Scientist: The target is a WGR domain-containing protein from a Thorarchaeota archaeon, possibly just one domain of it, and the binder is an 81-residue minibinder.

Target sequence: MGTNSKSTGQLIQVNPINGTQQFWNGELNGKSVTIHFGKVGTPGHRGSREFPSANAAEQFLALRVRQKLEEGYKPLPLRNNRR

Starting binder: SSVEDIVDEILEMIQYADPDDIDELKDAIKNLVEELPKEDKKEAAELLYKKFKKYIKSLSDKKIKLFKKVFKYIIKILKKN

Predicted structure:
């Protein structure tokens, strides 16, 4: 039986230093958060952090997503296929 | 070379990193540095420092502080392994 993880989805912004597109996303697995970030078009980089509880990990991800949106990151638009 | 490729990857990682993700960044850096053979680690540290000096001219003060913490952490890993 595998562990189901939750994802923030892909967030995209123009890197303010070099003008390229960059991505950020997080994935929650139990008490562990893995961030995945880098230059759009590359594999990017992953790093993880374990929290005292699954609730703390979830709250951390929610906060980070909110902060990223405030910084100008936008959710990657899925190509609409209707409605 | 493979050493230069890993050093370039570290520098790129720092370029796209957020200071608020420092704990996750340290984990990402550890994983990447562990790919280096022990005999290459001195060369990697020297090359990283050389390339960082060129890069630092375009960095904000916040990024400079982040890179200093990251560089110290990388050197610690390289010396222990």
């Amino acid at each position: 039986m595998g562990t189901n993880s939750k994802s923030t989805g892909q967030l995209i912004q123009v890197n303010p230093i070099n003008g390229t597109q960059q991505f950020w996303n997080g994935e929650l697995n139990g008490k562990s958060v893995t961030i995945h970030f880098g230059k759009v078009g590359t594999p990017g980089h992953r790093g993880s952090r374990e929290f005292p509880s699954a609730n703390a990990a979830e709250q951390f991800l929610a906060l980070r997503v909110r902060q990223k949106l405030e910084e100008g990151y936008k959710p990657l638009p899925l190509r609409n296929n209707r409605r | 070379s493979s050493v230069e490729d890993i050093v370039d990857e570290i520098l790129e990682m720092i370029q796209y990193a957020d200071p608020d993700d420092i704990d996750e960044l340290k984990d990402a850096i550890k994983n990447l540095v562990e790919e280096l053979p022990k005999e290459d680690k001195k060369e990697a540290a020297e090359l990283l420092y050389k390339k960082f000096k060129k890069y630092i001219k375009s960095l904000s003060d916040k990024k400079i502080k982040l890179f200093k913490k990251v560089f110290k952490y990388i050197i610690k890993i390289l010396k222990k392994n």

What is the site like?

Colleague: It spans several strands and a neighbouring helix. The target's strands present W24, I35, F37, G38, G47 and H45, along with the basic K39 and R49, while its helix brings F60, R64 and K68. The structures and binding outcomes here are all computer predictions, not measurements.

Scientist: Each trial is compared with the best design so far, the reference. How would binding shift if the binder took on E12Q and E24L?

Colleague: It would likely weaken. Position 12, in the first helix, only grazes the target's H45 either way. In the second helix, E24 lies against the target's I35, G47, R49 and F60. Leucine keeps these neighbours and adds V33 and S48, including a backbone hydrogen bond with S48, so more contact need not mean a better design. Losing acidic groups near a basic surface may hurt, but the two changes can't be separated.

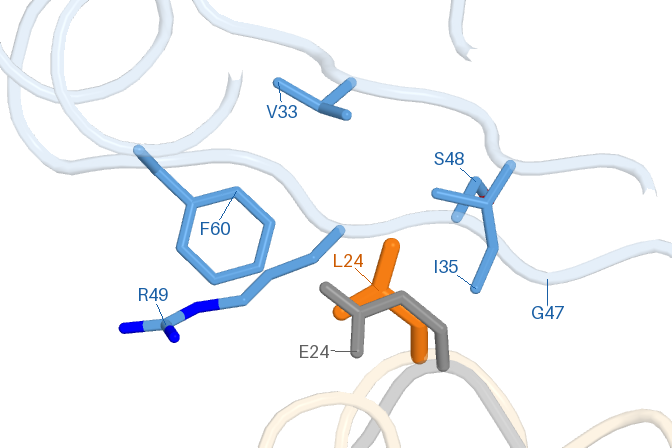
E24L beside target residues V33, I35, G47, S48, R49 and F60, with the old side chain gray, the new one orange and the target's residues blue. Throughout, dashed lines are the polar contacts of just the one model drawn; only those that persist from model to model count as bonds in the text.

Scientist: D21L with S58T: keep or toss?

Colleague: Toss; predicted binding worsens sharply, and the model finds no reliable placement for the binder. D21, in the loop after the first helix, hydrogen-bonds to the target's W24 and forms a salt bridge with its R64. Leucine's side chain can do neither. S58, in the third helix, only brushes the target's I17, so I suspect D21L, though it isn't isolated.

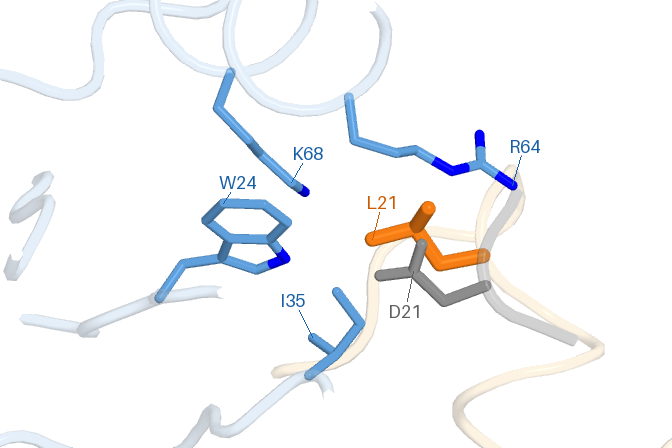
D21L with target residues W24, I35, R64 and K68.

Scientist: Tell me plainly whether A17M with A28Q helps or harms.

Colleague: It harms predicted binding. Loop residue 17 rests against the target's F37 as either alanine or methionine. In the second helix, A28 skims the target's R46 and G47, and glutamine skims only R46. The binder's Y16 gains contact with F37, while its E9 stops nestling against H45. Perhaps the larger side chains nudge the binder out of position.

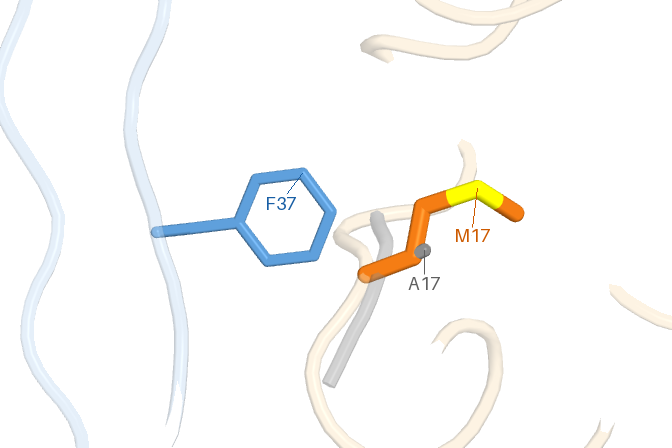
A17M beside the target's F37.

Scientist: Is D21A with E39G likely to strengthen binding?

Colleague: No, it probably weakens it greatly, and no trustworthy complex emerges. Alanine, like leucine, cannot make D21's bonds to the target's W24 and R64. The binder's E39 has no lasting target contact, although glycine could destabilize the third helix, where it sits. Still, both pairs that remove D21 fare very badly, which suggests its carboxylate anchors the loop.

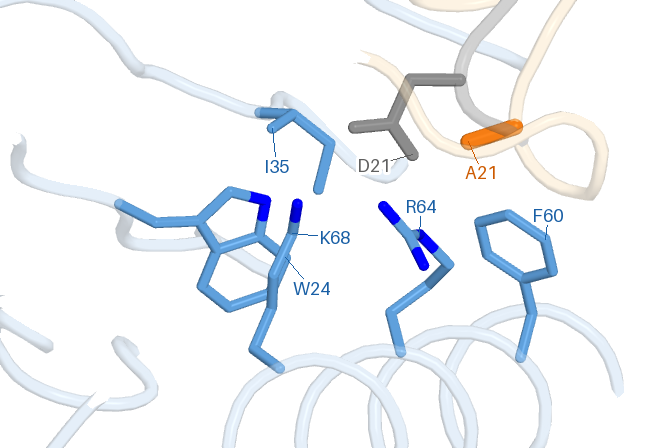
D21A with target residues W24, I35, F60, R64 and K68.

Scientist: In the computational model, do E9S and I22A tighten or loosen the complex?

Colleague: They loosen it. E9, in the first helix, leans on the target's H45, which the shorter serine hardly reaches. Position 22, in the second helix, has no consistent target contact before or after, but trimming an isoleucine might weaken the binder's own packing. Either change could be responsible.

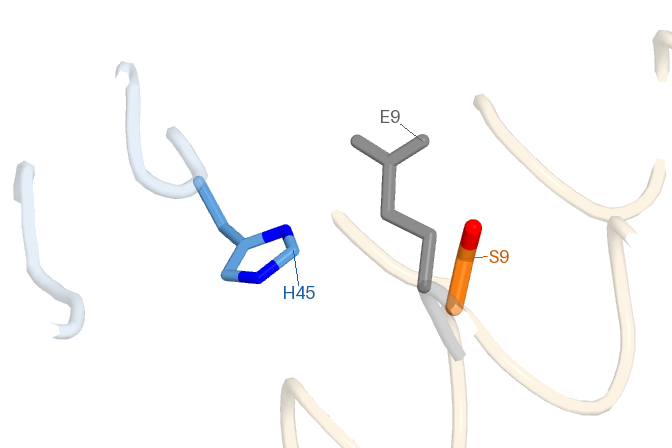
E9S beside the target's H45.

Scientist: How would binding shift with E12T alone?

Colleague: It would probably not shift. Glutamate and threonine both make only glancing contact with the target's H45, so little seems to be at stake. The starting design remains the reference.

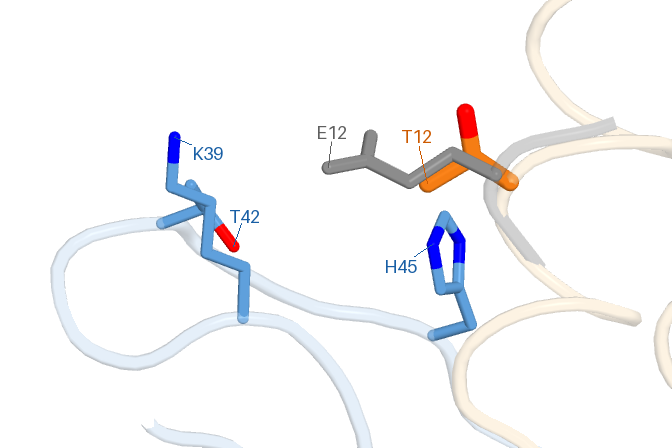
E12T with target residues K39, T42 and H45.

Scientist: E24A with L32Y: keep or toss?

Colleague: Keep; predicted binding improves, and this becomes the reference. A24 retains contact with the target's I35 and G47 but gives up R49 and F60, and the binder's D23 now settles against R49. The binder's Y16 loses contact with the target's N15 and its hydrogen bonds to N18 and T20. Position 32, in the second helix, has no stable target contact as either residue. Since glycine leaves the strand surface flat, a small side chain opposite G47 may let the helix sit closer, but the credit belongs to the pair.

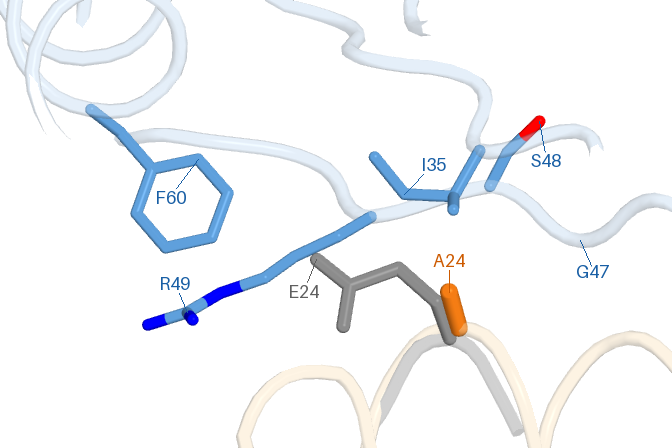
E24A with target residues I35, G47, S48, R49 and F60.

Scientist: Does adding A24V and A28W help or harm?

Colleague: It harms predicted binding severely, leaving no dependable pose. In the reference, A24 meets the target's I35 and G47, and A28 lightly brushes R46 and G47. Branched valine and bulky tryptophan may crowd that stretch of strand, though I can't apportion the damage.

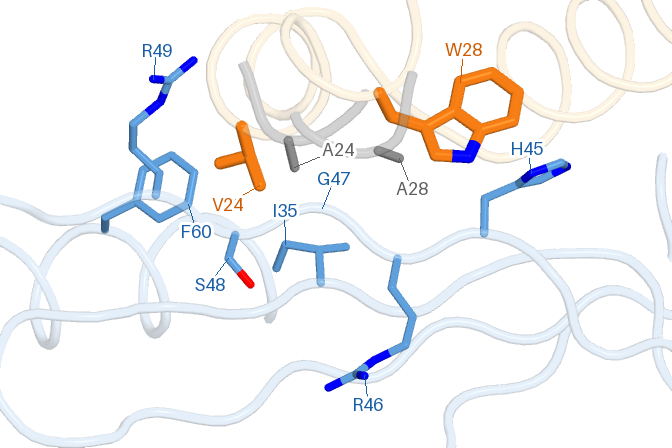
A24V and A28W with target residues I35, H45, R46, G47, S48, R49 and F60.

Scientist: Is M13A likely to strengthen binding?

Colleague: Yes, likely, and it is carried into the reference. This first-helix position touches the target's F37 and H45 as either methionine or alanine. With the smaller residue, the binder's Y32 gains a hydrogen bond to H45, while its E9 loses both a hydrogen bond and close contact there. Removing the long side chain may make room for the tyrosine to meet the histidine.

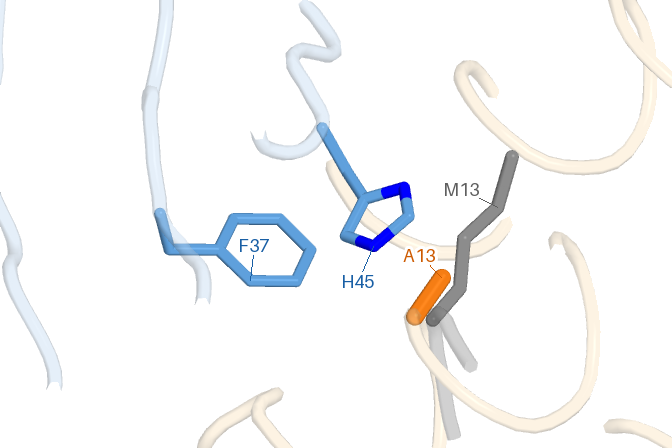
M13A beside target residues F37 and H45.

Scientist: In the model, do E12F and I64A tighten or loosen the complex?

Colleague: They loosen it so much that the binder's position becomes uncertain. By now E12 lies against the target's H45, and phenylalanine replaces a flexible polar group with a large ring. The binder's I64, in the fourth helix, makes no persistent target contact, but may support the fold. Crowding at the interface and a cavity in the binder are both plausible.

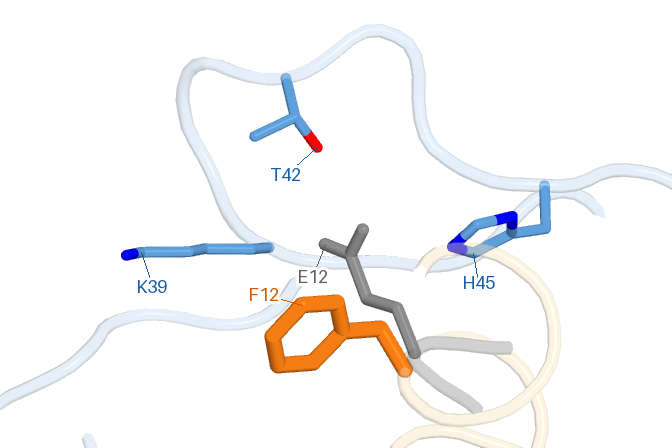
E12F laid onto the earlier design's pose, with target residues K39, T42 and H45.

Scientist: How would binding shift if the binder took on D20E?

Colleague: It would probably strengthen, so E20 joins the reference. In the loop, D20 both touches the target's R64 and forms a salt bridge with it. Glutamate keeps the contact but loses the bridge, while the binder's E12 gains a hydrogen bond to the target's H45. The longer side chain may let the binder settle differently, but the local contacts don't explain the gain.

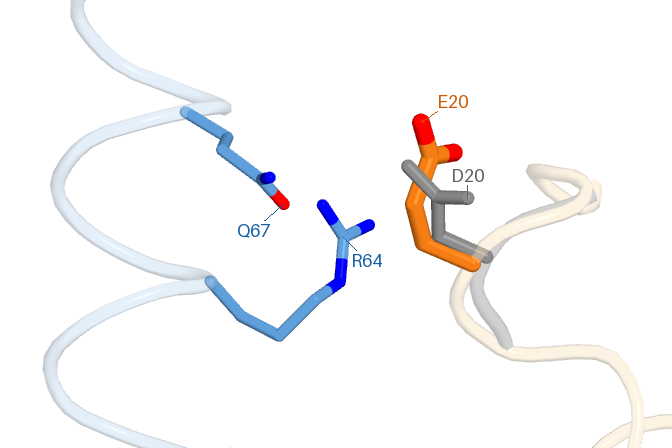
D20E with target residues R64 and Q67.

Scientist: A28T: keep or toss?

Colleague: Either; predicted binding is essentially unaffected, so the reference keeps alanine. Where A28 only skims the target's R46 and G47, threonine hydrogen-bonds to their backbone and presses against R46. The binder's Y32 also gains packing with H45. The new bonds may merely repay the cost of taking polar groups out of water.

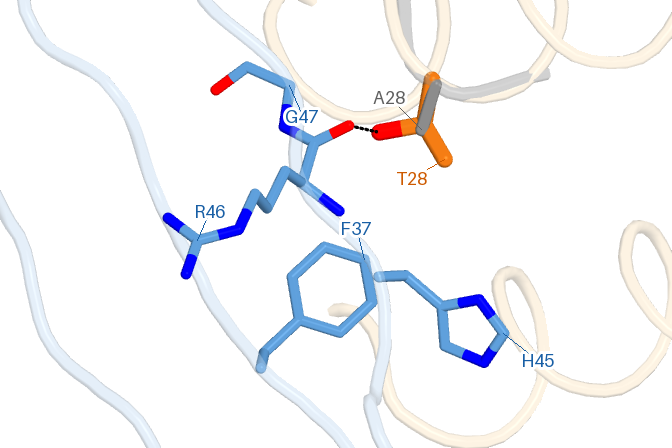
A28T with target residues F37, H45, R46 and G47.

Scientist: Plainly, does D18S help or harm?

Colleague: Neither, really, in the prediction, and D18 stays. This loop aspartate forms salt bridges with the target's R64 and K68 but also sits near its negatively charged E71. Serine makes just a hydrogen bond to K68. The lost attraction and the relieved repulsion may roughly cancel.

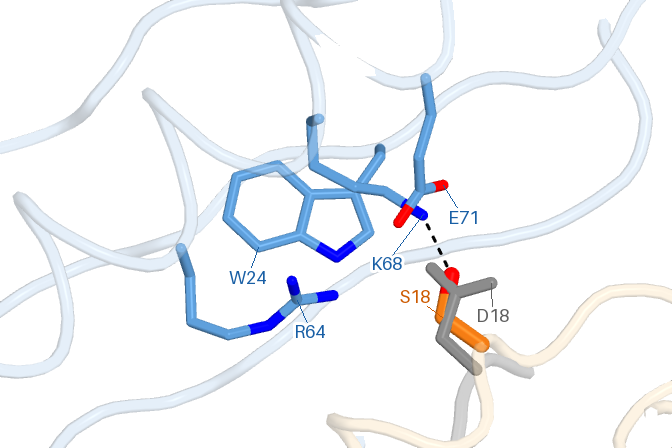
D18S with target residues W24, R64, K68 and E71.

Scientist: Is S58K likely to strengthen binding?

Colleague: No, it is probably neutral, and the reference is unchanged. Neither serine nor lysine at this third-helix position stays in touch with the target, so the added charge presumably just faces solvent.

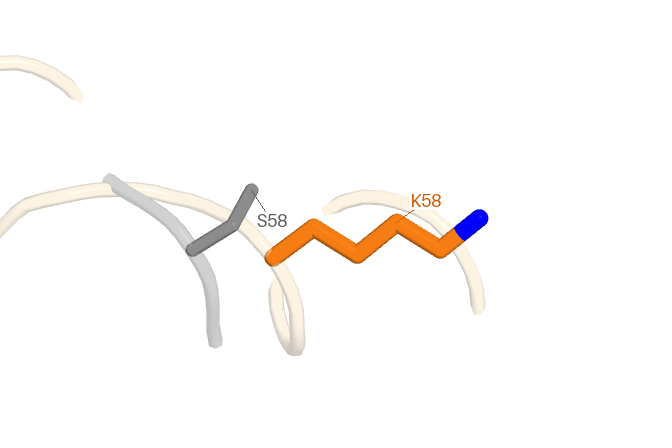
S58K, with no target residue close enough to be drawn.

Scientist: In the model, does Y16E tighten or loosen the complex?

Colleague: Neither; the modelled binding is about the same, and tyrosine stays. Y16, in the first helix, lies across the target's Q22, F37, G38 and K39. Glutamate gives up Q22, still touches F37 and G38, and makes a salt bridge with K39 and a hydrogen bond to H45. These polar bonds seem to compensate for the missing ring.

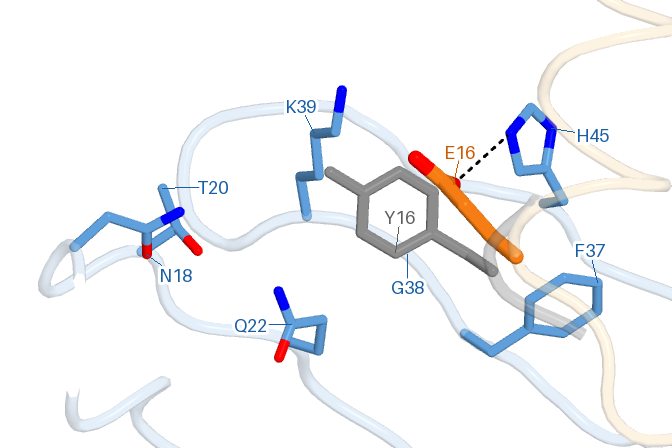
Y16E with target residues N18, T20, Q22, F37, G38, K39 and H45.

Scientist: How would binding shift with Y16F?

Colleague: It would likely weaken drastically, with no credible pose remaining. Only the hydroxyl is removed, yet in the reference Y16 shows no hydrogen bond to the target, so its contacts with Q22, F37, G38 and K39 don't explain this. Given that glutamate is tolerated, the position may need a polar tip.

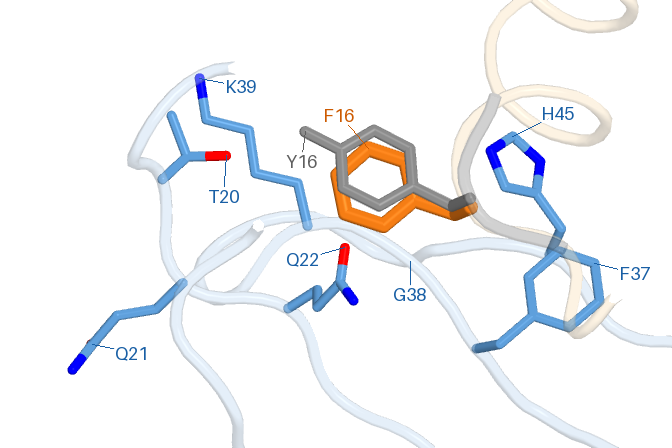
Y16F laid onto the earlier design's pose, with target residues T20, Q21, Q22, F37, G38, K39 and H45.

Scientist: E9A: keep or toss?

Colleague: Either; predicted binding hardly moves, and the reference keeps E9. At this stage the glutamate only grazes the target's H45, as does alanine, so there seems to be little left to lose.

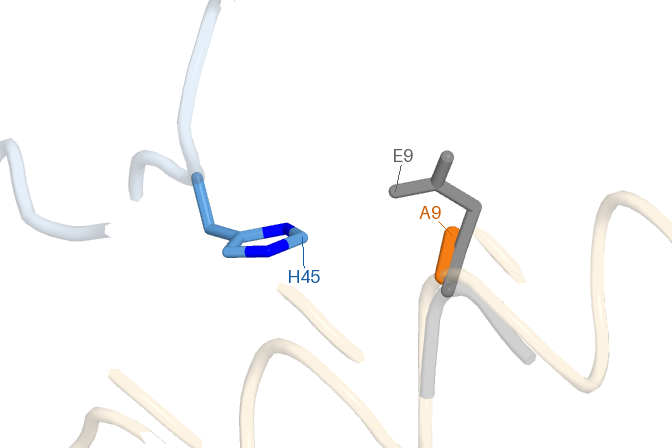
E9A beside the target's H45.

Scientist: Which design is best overall?

Colleague: The one carrying M13A, D20E, E24A and L32Y. It is predicted to bind far better than the starting design, and its interface is modelled with confidence.

Final binder: SSVEDIVDEILEAIQYADPEDIDALKDAIKNYVEELPKEDKKEAAELLYKKFKKYIKSLSDKKIKLFKKVFKYIIKILKKN

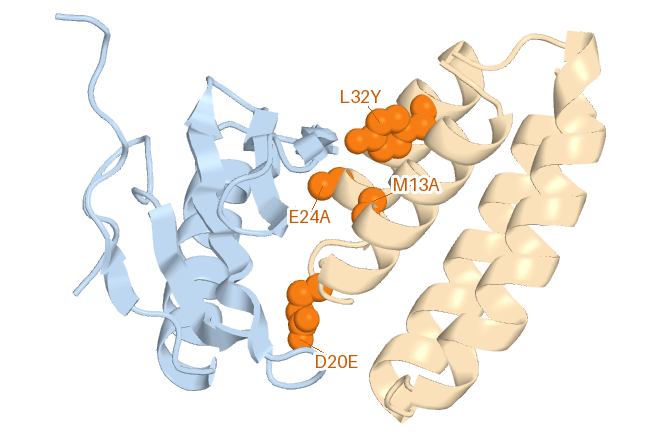
The whole final complex, with the target pale blue, the binder pale orange and the side chains that differ from the start as orange spheres.

Scientist: So what does this target want from a binder?

Colleague: The predictions favor small side chains against its strands: A13 over the target's F37 and H45, A17 on F37, and A24 against I35 and G47, although A24 arrives only together with Y32. Position 28 accepts alanine or threonine. Polar residues surround that patch, with the binder's E12 and Y32 hydrogen-bonding to H45 and its D27 to the backbone of S48. Position 16 suits tyrosine or glutamate.

They also favor acidic residues facing the target's arginines. The binder's D21 appears central, linking W24 and R64, while its D23 pairs with R49. At position 20, glutamate is preferred to aspartate beside R64, whereas D18's salt bridges are dispensable.

The predictions argue against phenylalanine at 16 and, on the evidence of paired changes, against losing D21, adding bulk at 17, 24 or 28, putting a ring at 12, or trimming the binder's I22 and I64. Close fit with well-placed polar groups seems to matter more than adding contacts.